Substitutions in a minibinder against a STAS/SEC14 domain-containing protein

The target is a STAS/SEC14 domain-containing protein from Bacteroidota.

Target sequence: MRNFFNKTIKISEEKYYLKVVSEGDRSDFGVVLRNAEKIHNAIQSSKKELILLDYTKTIFKMPHNEAFNLLKVFELKLTDFRKVKMAIIINARTEEIGSFWASICQKRGFDFKIFQDTEEAESWLLAKD

Starting binder sequence: MTLSELLKIFKKEDEDLLKKFFKDEEEIDEWFSIFEKHYKNYSLEEVLKYYEQYVKYYKKTLE

Here is the predicted structure of the unmutated complex.
Amino acid sequence: MRNFFNKTIKISEEKYYLKVVSEGDRSDFGVVLRNAEKIHNAIQSSKKELILLDYTKTIFKMPHNEAFNLLKVFELKLTDFRKVKMAIIINARTEEIGSFWASICQKRGFDFKIFQDTEEAESWLLAKD
Amino acid sequence: MTLSELLKIFKKEDEDLLKKFFKDEEEIDEWFSIFEKHYKNYSLEEVLKYYEQYVKYYKKTLE
């Protein structure tokens, strides 16, 4: 039996978007970074421009300072995140850090938005400009 | 020495690096405010250790 010690996220290619489902707590930035790299690779291979992130089963146990680390990685290394529209579905316990992260990303021109409702997130993601 | 005094020293010593990593002084001030709030109950030795980890990460990201 190989590779039973595995992923904290599952990425699937849906008809209109990439869907990312995350489980478990996040207390280690290395895990967050590796997951971002996996999503970035999926963007490149699928050519999808829409991403739905289901983080409803994830609680971030890291200081808000780590949000700046991730933003800089998107700006400097994972640059294909600028090409996508991303809806992030979070739970209430993550609302403060999720709102903070979305805000600093939006100030840098990323098309990211947080939601606590799956239907609202999907409607926004699929809406025409 | 207080946490606030220690953070002032960090901000001064790493000014050039912080200006490269962050958008502007407002963002730097926000970062230090969040850091102070989160680590207010840690020993100053622990604070130094965690701060140095952030600096190391910022230097690596800018390479």
């Amino acid at each position: 039996m190989r590779n039973f010690f595995n992923k904290t996220i599952k990425i699937s290619e849906e008809k209109y978007y990439l869907k990312v489902v995350s489980e478990g707590d996040r207390s280690d930035f290395g895990v967050v970074l590796r997951n971002a790299e996996k999503i970035h690779n999926a963007i490149q291979s699928s050519k999808k421009e829409l991403i739905l992130l289901d983080y409803t089963k994830t609680i971030f146990k890291m200081p808000h300072n780590e949000a700046f680390n991730l933003l800089k990685v998107f700006e400097l290394k994972l640059t294909d995140f600028r090409k996508v529209k991303m809806a992030i579905i979070i739970n209430a316990r993550t609302e403060e850090i999720g709102s903070f992260w979305a805000s600093i990303c939006q100030k840098r021109g990323f098309d990211f938005k947080i939601f606590q409702d799956t239907e609202e997130a999907e409607s926004w993601l699929l809406a025409k400009d | 020495m207080t946490l606030s005094e220690l953070l002032k020293i960090f901000k001064k010593e790493d000014e050039d690096l912080l200006k490269k990593f962050f958008k502007d002084e407002e963002e730097i001030d926000e970062w230090f405010s969040i850091f102070e709030k989160h680590y207010k109950n840690y020993s100053l030795e622990e604070v130094l250790k965690y701060y140095e980890q952030y600096v190391k990460y910022y230097k690596k990201t800018l390479e």

All structures and effects on binding described here come from computational prediction, not from laboratory measurement.

Introduced into the starting binder, our first baseline, E30D lowers the predicted affinity. Glu30, in binder helix 2, only grazes target Phe68 and Phe100, yet the mutant cannot be placed reliably on the target. Aspartate keeps the charge, so reach may matter, although such light contacts explain little.

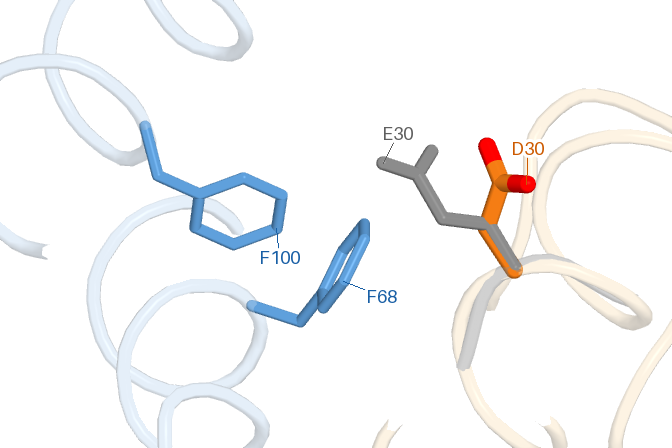
E30D overlaid on the earlier pose near target Phe68 and Phe100, with the old side chain gray, the new one orange and target residues blue. Dashes in these pictures mark polar contacts in a single prediction; the text counts only contacts that most of the models share.

Binding after F35W is predicted to be reduced. Phe35, also in binder helix 2, rests against target Asn65, and with tryptophan there is no dependable model of the complex. The larger ring may not fit the available space.

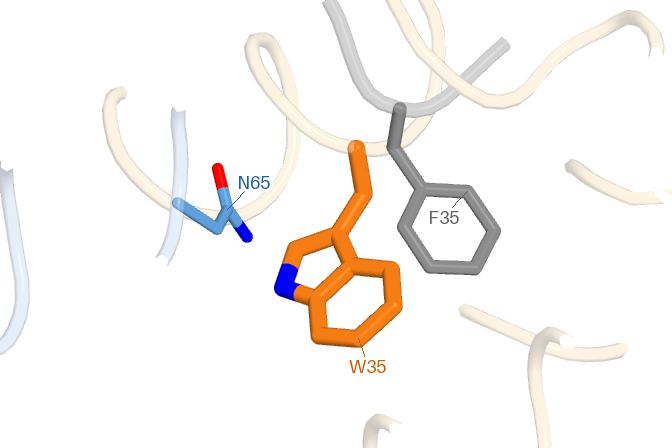
F35W beside target Asn65.

Relative to the baseline, H38M weakens the modelled association. His38 in binder helix 2 lies against Pro63 in a target loop. Methionine replaces a polar ring with a flexible, nonpolar chain, but its placement is too uncertain to show why that hurts.

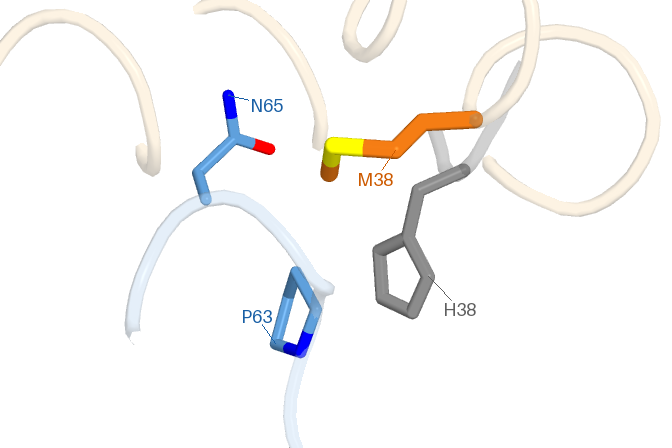
H38M with target Pro63 and Asn65.

The Y57V mutant has a greatly increased predicted affinity and becomes the baseline. Tyr57 in binder helix 3 contacts target Phe29 and Asn69, whereas valine meets Phe29 and Leu33, a nonpolar patch suited to its compact side chain. Binder Trp31 now packs against target Asn69, and binder Thr61 against target Leu76. Some packing is lost elsewhere, but removing the bulky ring probably lets the helices settle better.

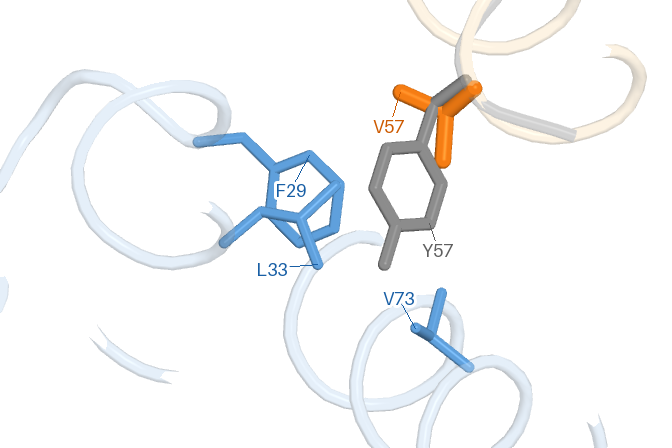
Y57V with target Phe29, Leu33 and Val73, the old binder overlaid on the new pose.

Placed in this new baseline, W31F severely compromises the computed affinity. Trp31 in binder helix 2 packs against target Asn65, Phe68 and Asn69, and hydrogen bonds to Asn69 and the Asn65 backbone. Phenylalanine is smaller, has no side-chain donor and yields no convincing complex, suggesting that an aromatic ring alone is insufficient.

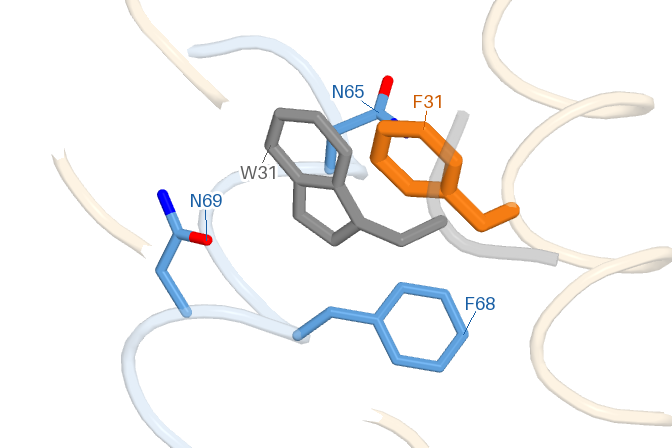
W31F with target Asn65, Phe68 and Asn69.

Predicted binding after F22L is much reduced. Phe22, in a binder loop, lies against target Lys72, while leucine contacts target Phe68 instead. Hydrogen bonds from binder Trp31 to the target Asn65 backbone and from binder Tyr54 to target Glu66 also disappear. The flat ring may help set the binder's position by covering the lysine's hydrocarbon stem.

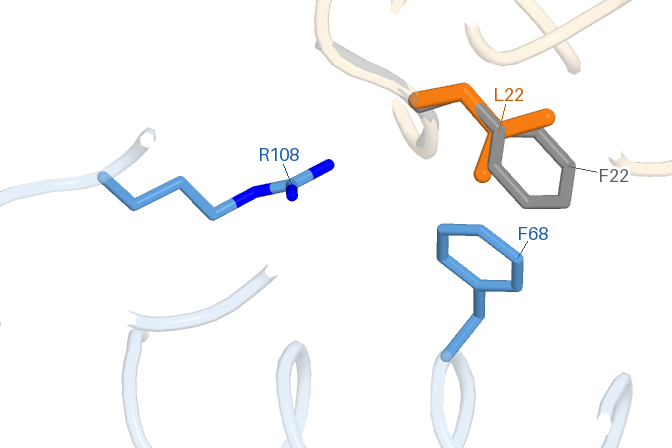
F22L with target Phe68 and Arg108, the old binder overlaid on the new pose.

Compared with the baseline, F21W with F35L greatly weakens the predicted association. Phe21 in binder helix 1 covers target Lys72 and Leu76, and binder Phe35 meets target Asn65. The mutant has no trustworthy bound arrangement, so extra bulk at one site cannot be separated from loss of a ring at the other.

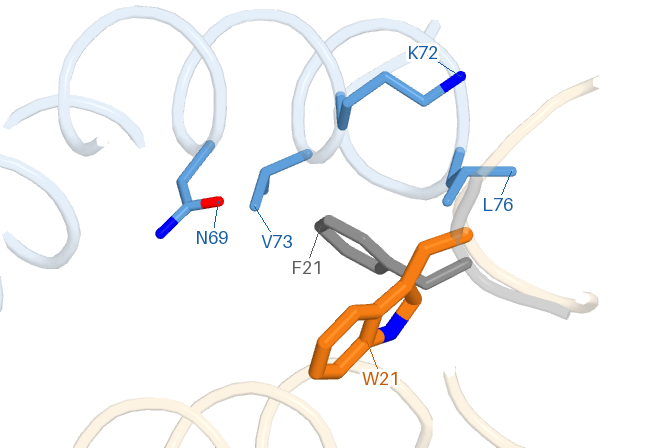
F21W overlaid on the earlier pose, with target Asn69, Lys72, Val73 and Leu76.

For the E27F mutant, computed affinity falls far below the baseline. Glu27 in binder helix 2 touches target Phe68 and forms salt bridges with target Lys72 and Arg108. Phenylalanine cannot form these bridges, which plausibly explains why no well-defined complex emerges.

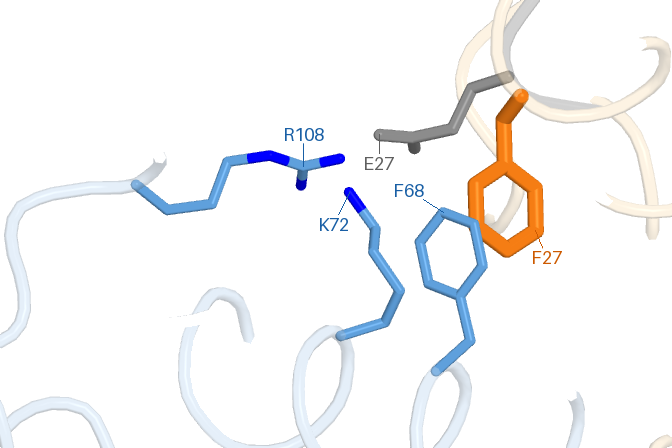
E27F overlaid on the earlier pose, with target Phe68, Lys72 and Arg108.

Introduced together, H38E and Q53K improve the predicted affinity, and both are carried forward. Binder Glu38 keeps the contact with target Pro63 and adds hydrogen bonds to target His64 and the backbone of His64 and Asn65. A carboxylate suits the start of a helix, where backbone NH groups are exposed. Binder Glu30 also gains a salt bridge with target Arg108. Position 53 in binder helix 3 has no consistent target contact in either model, but the credit cannot be divided.

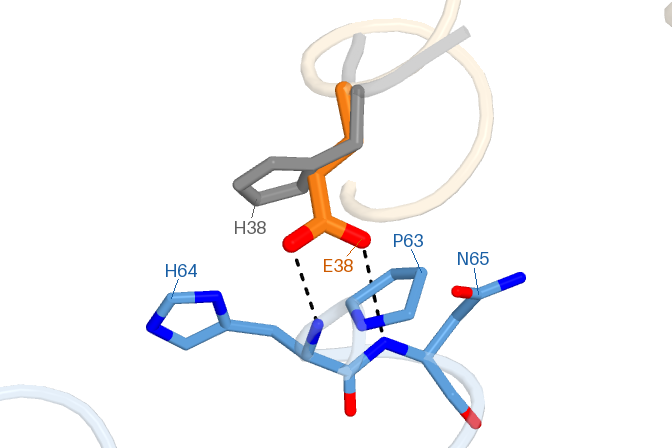
H38E with target Pro63, His64 and Asn65.

Binding after E27D with E38A is predicted to be about unchanged, so the baseline stays. Binder Asp27 retains the salt bridges to target Lys72 and Arg108, while binder Ala38 gives up the glutamate's hydrogen bonds. Those bonds therefore seem dispensable here, perhaps offset by new ones from binder Tyr58 to target Asn69 and from the binder Phe22 backbone to target Lys72.

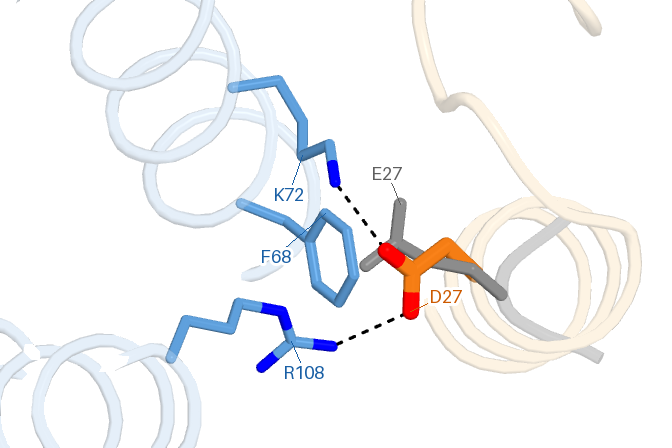
E27D with target Phe68, Lys72 and Arg108.

Relative to the baseline, I34V weakens the computed association. Ile34 in binder helix 2 sits among target His64, Asn65, Phe68 and Phe100. Valine, one carbon smaller, no longer reaches Phe68 and probably leaves this partly aromatic site underfilled.

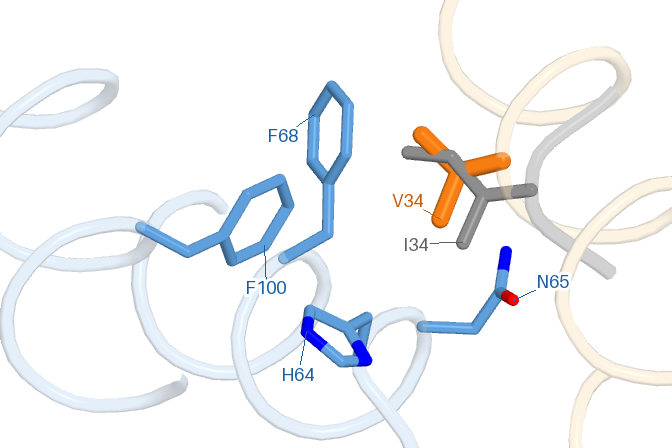
I34V with target His64, Asn65, Phe68 and Phe100.

The Y54D mutant shows increased predicted affinity and becomes the baseline. Tyr54 in binder helix 3 packs against target Asn65 and Glu66 and hydrogen bonds to the latter. Aspartate instead hydrogen bonds to target Asn65 and Asn69, whose amides are good partners for a carboxylate, and binder Thr61 reaches target Lys77. These gains apparently outweigh having a negative charge near Glu66.

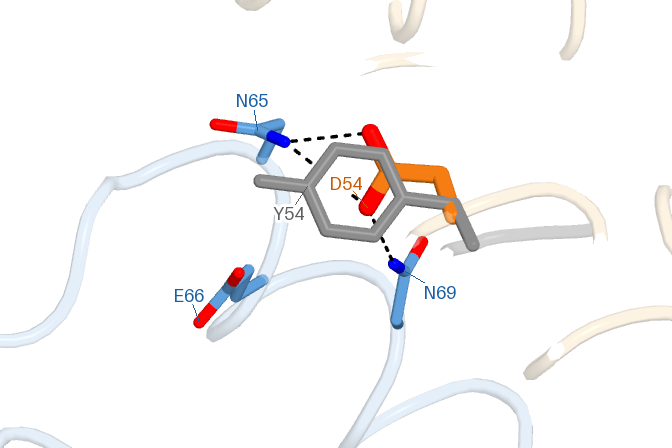
Y54D with target Asn65, Glu66 and Asn69.

Added to that baseline, E27G and E38D sharply lower the modelled affinity. Binder Asp38 hydrogen bonds to the target backbone at His64 and Asn65, but binder Gly27 loses the salt bridges and only brushes target Phe68. Glycine also tends to destabilize helices. Position 27 is the likelier cause, though neither substitution is tested alone.

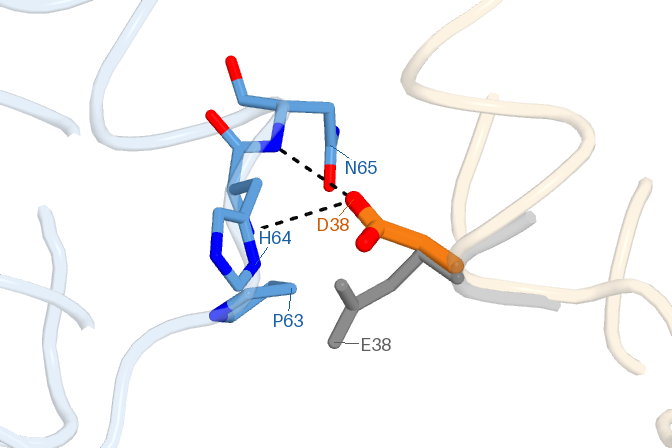
E38D with target Pro63, His64 and Asn65.

Binding after W31I with D54T is expected to be reduced. Binder Ile31 still rests on target Asn65 and Phe68, but its side chain cannot make the hydrogen bonds that tryptophan does. Binder Thr54 only skims target Asn65 and Asn69, where aspartate bonds to both. Each substitution thus removes polar contacts with the same pair of asparagines, and new bonds from binder Glu38 to target Asn65 apparently fail to compensate. Either change, or both, could be responsible.

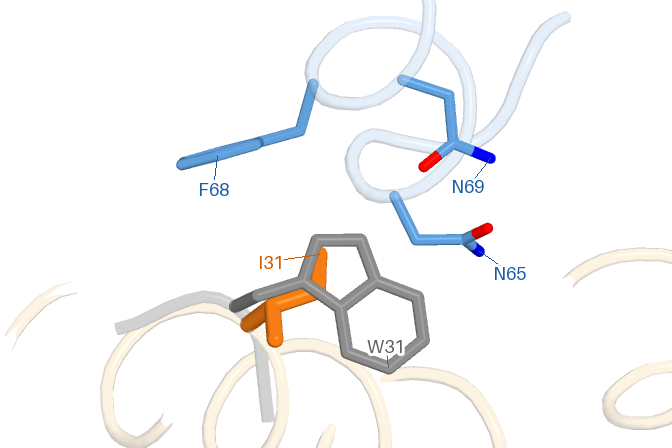
W31I with target Asn65, Phe68 and Asn69.

Relative to the baseline, F21G greatly weakens the predicted association. Without its ring, binder position 21 loses hold of target Lys72 and Leu76, and the binder sits differently on the target. This suggests that the phenylalanine anchors binder helix 1 on the nonpolar surface formed by the leucine and the lysine's stem.

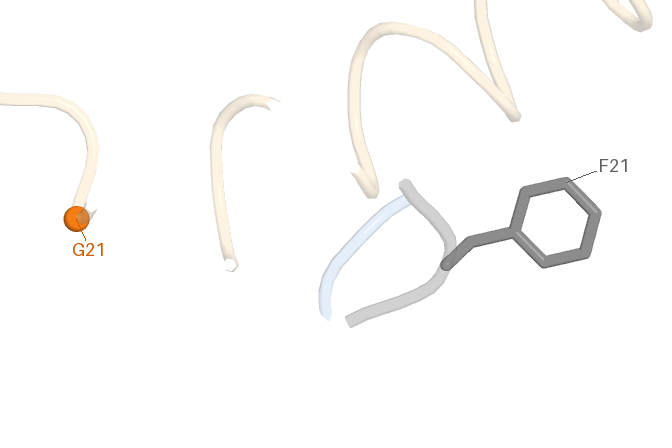
F21G with the old binder overlaid on the new pose and no target residue near enough to be drawn.

For the W31Q mutant, modelled affinity is far lower than the baseline. Binder Trp31 combines broad packing on target Asn65 and Phe68 with hydrogen bonds to Asn69 and the Asn65 backbone. Glutamine can also donate hydrogen bonds, but it is flexible and offers little nonpolar surface, and the mutant finds no reliable position on the target. A donor alone appears not to be enough.

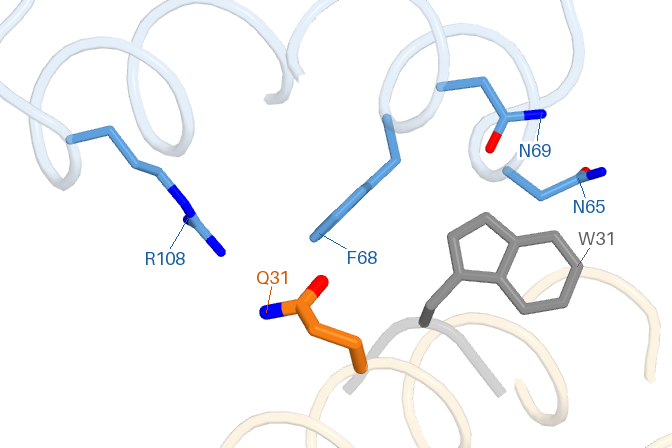
W31Q overlaid on the earlier pose, with target Asn65, Phe68, Asn69 and Arg108.

Introduced together, F21Y and F35N severely compromise the predicted affinity. Binder Tyr21 keeps the contacts with target Lys72 and Leu76 and adds a hydrogen bond to target Asn69, while binder Asn35 hardly reaches target Asn65. Binder Phe22 also comes off target Lys72, and binder Trp31 loses its bond to the target Asn65 backbone. Losing the ring at position 35 may loosen helix 2, but the added hydroxyl at position 21 could also contribute.

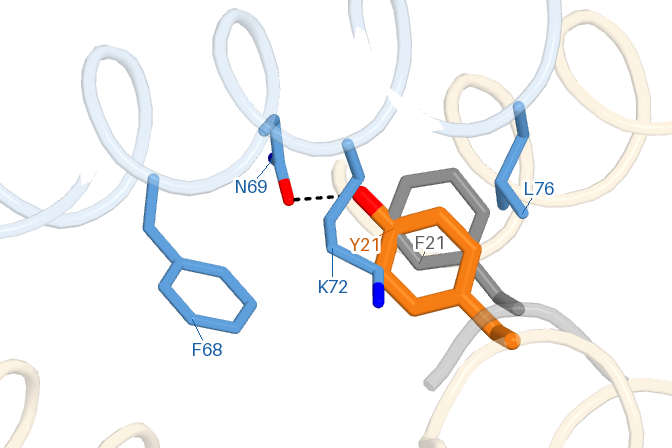
F21Y with target Phe68, Asn69, Lys72 and Leu76.

Computed binding after W31Y is about unchanged, and the baseline keeps its tryptophan. Binder Tyr31 stays against target Phe68 but makes neither of the indole's hydrogen bonds. Meanwhile binder Tyr39 gains a hydrogen bond to target Asn65 and binder Tyr58 settles against target Asn69, which may make up the difference. The contacts do not explain why tyrosine fares so much better than phenylalanine, and the two are tested on different baselines.

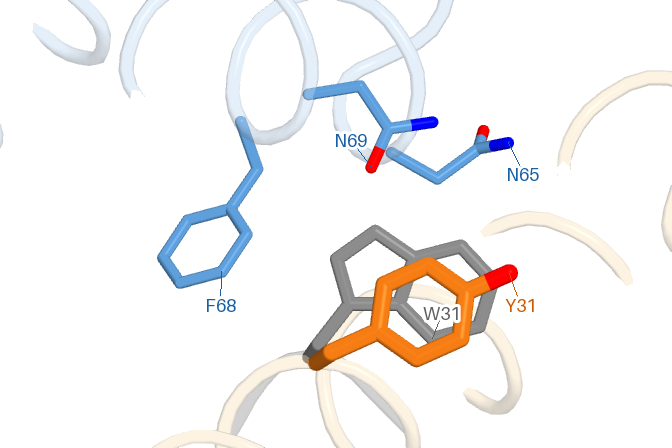
W31Y with target Asn65, Phe68 and Asn69.

The best design overall carries H38E, Q53K, Y54D and Y57V. It is predicted to bind far better than the starting binder, and its interface is modelled with confidence.

Final binder sequence: MTLSELLKIFKKEDEDLLKKFFKDEEEIDEWFSIFEKEYKNYSLEEVLKYYEKDVKVYKKTLE

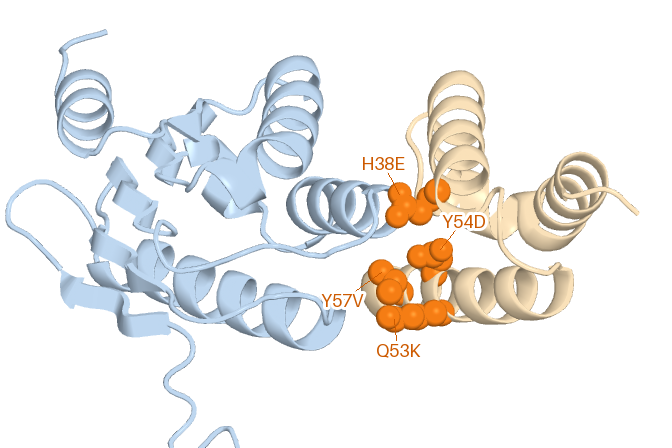
The whole final complex, with the target pale blue, the binder pale orange and the side chains that differ from the start as orange spheres.

The predictions favor a binder whose helix 2 covers target Asn65 and Phe68 with closely fitting side chains. At binder position 31 that means an aromatic ring bearing a polar group, tryptophan or tyrosine, with phenylalanine and glutamine best avoided. Isoleucine is preferred to valine at position 34, and every mutant that replaces Phe35 fares worse. Binder Phe21 and Phe22 extend the packing over target Lys72 and Leu76, and glycine at the first or leucine at the second carries a large predicted cost.

Around this core, the predictions favor acidic side chains. Binder position 27 appears to need a carboxylate for target Lys72 and Arg108, so phenylalanine and glycine are poor choices there, and position 30 does better with glutamate than aspartate. Glutamate at binder position 38 suits the start of the target helix at His64, although alanine is tolerated alongside Asp27. Its gain comes jointly with binder Lys53, which forms a salt bridge with target Glu66 in the final model. On binder helix 3, the predictions prefer smaller residues to tyrosine at two positions: aspartate at 54 to hydrogen bond with target Asn65 and Asn69, and above all a compact, nonpolar valine at 57 against target Phe29.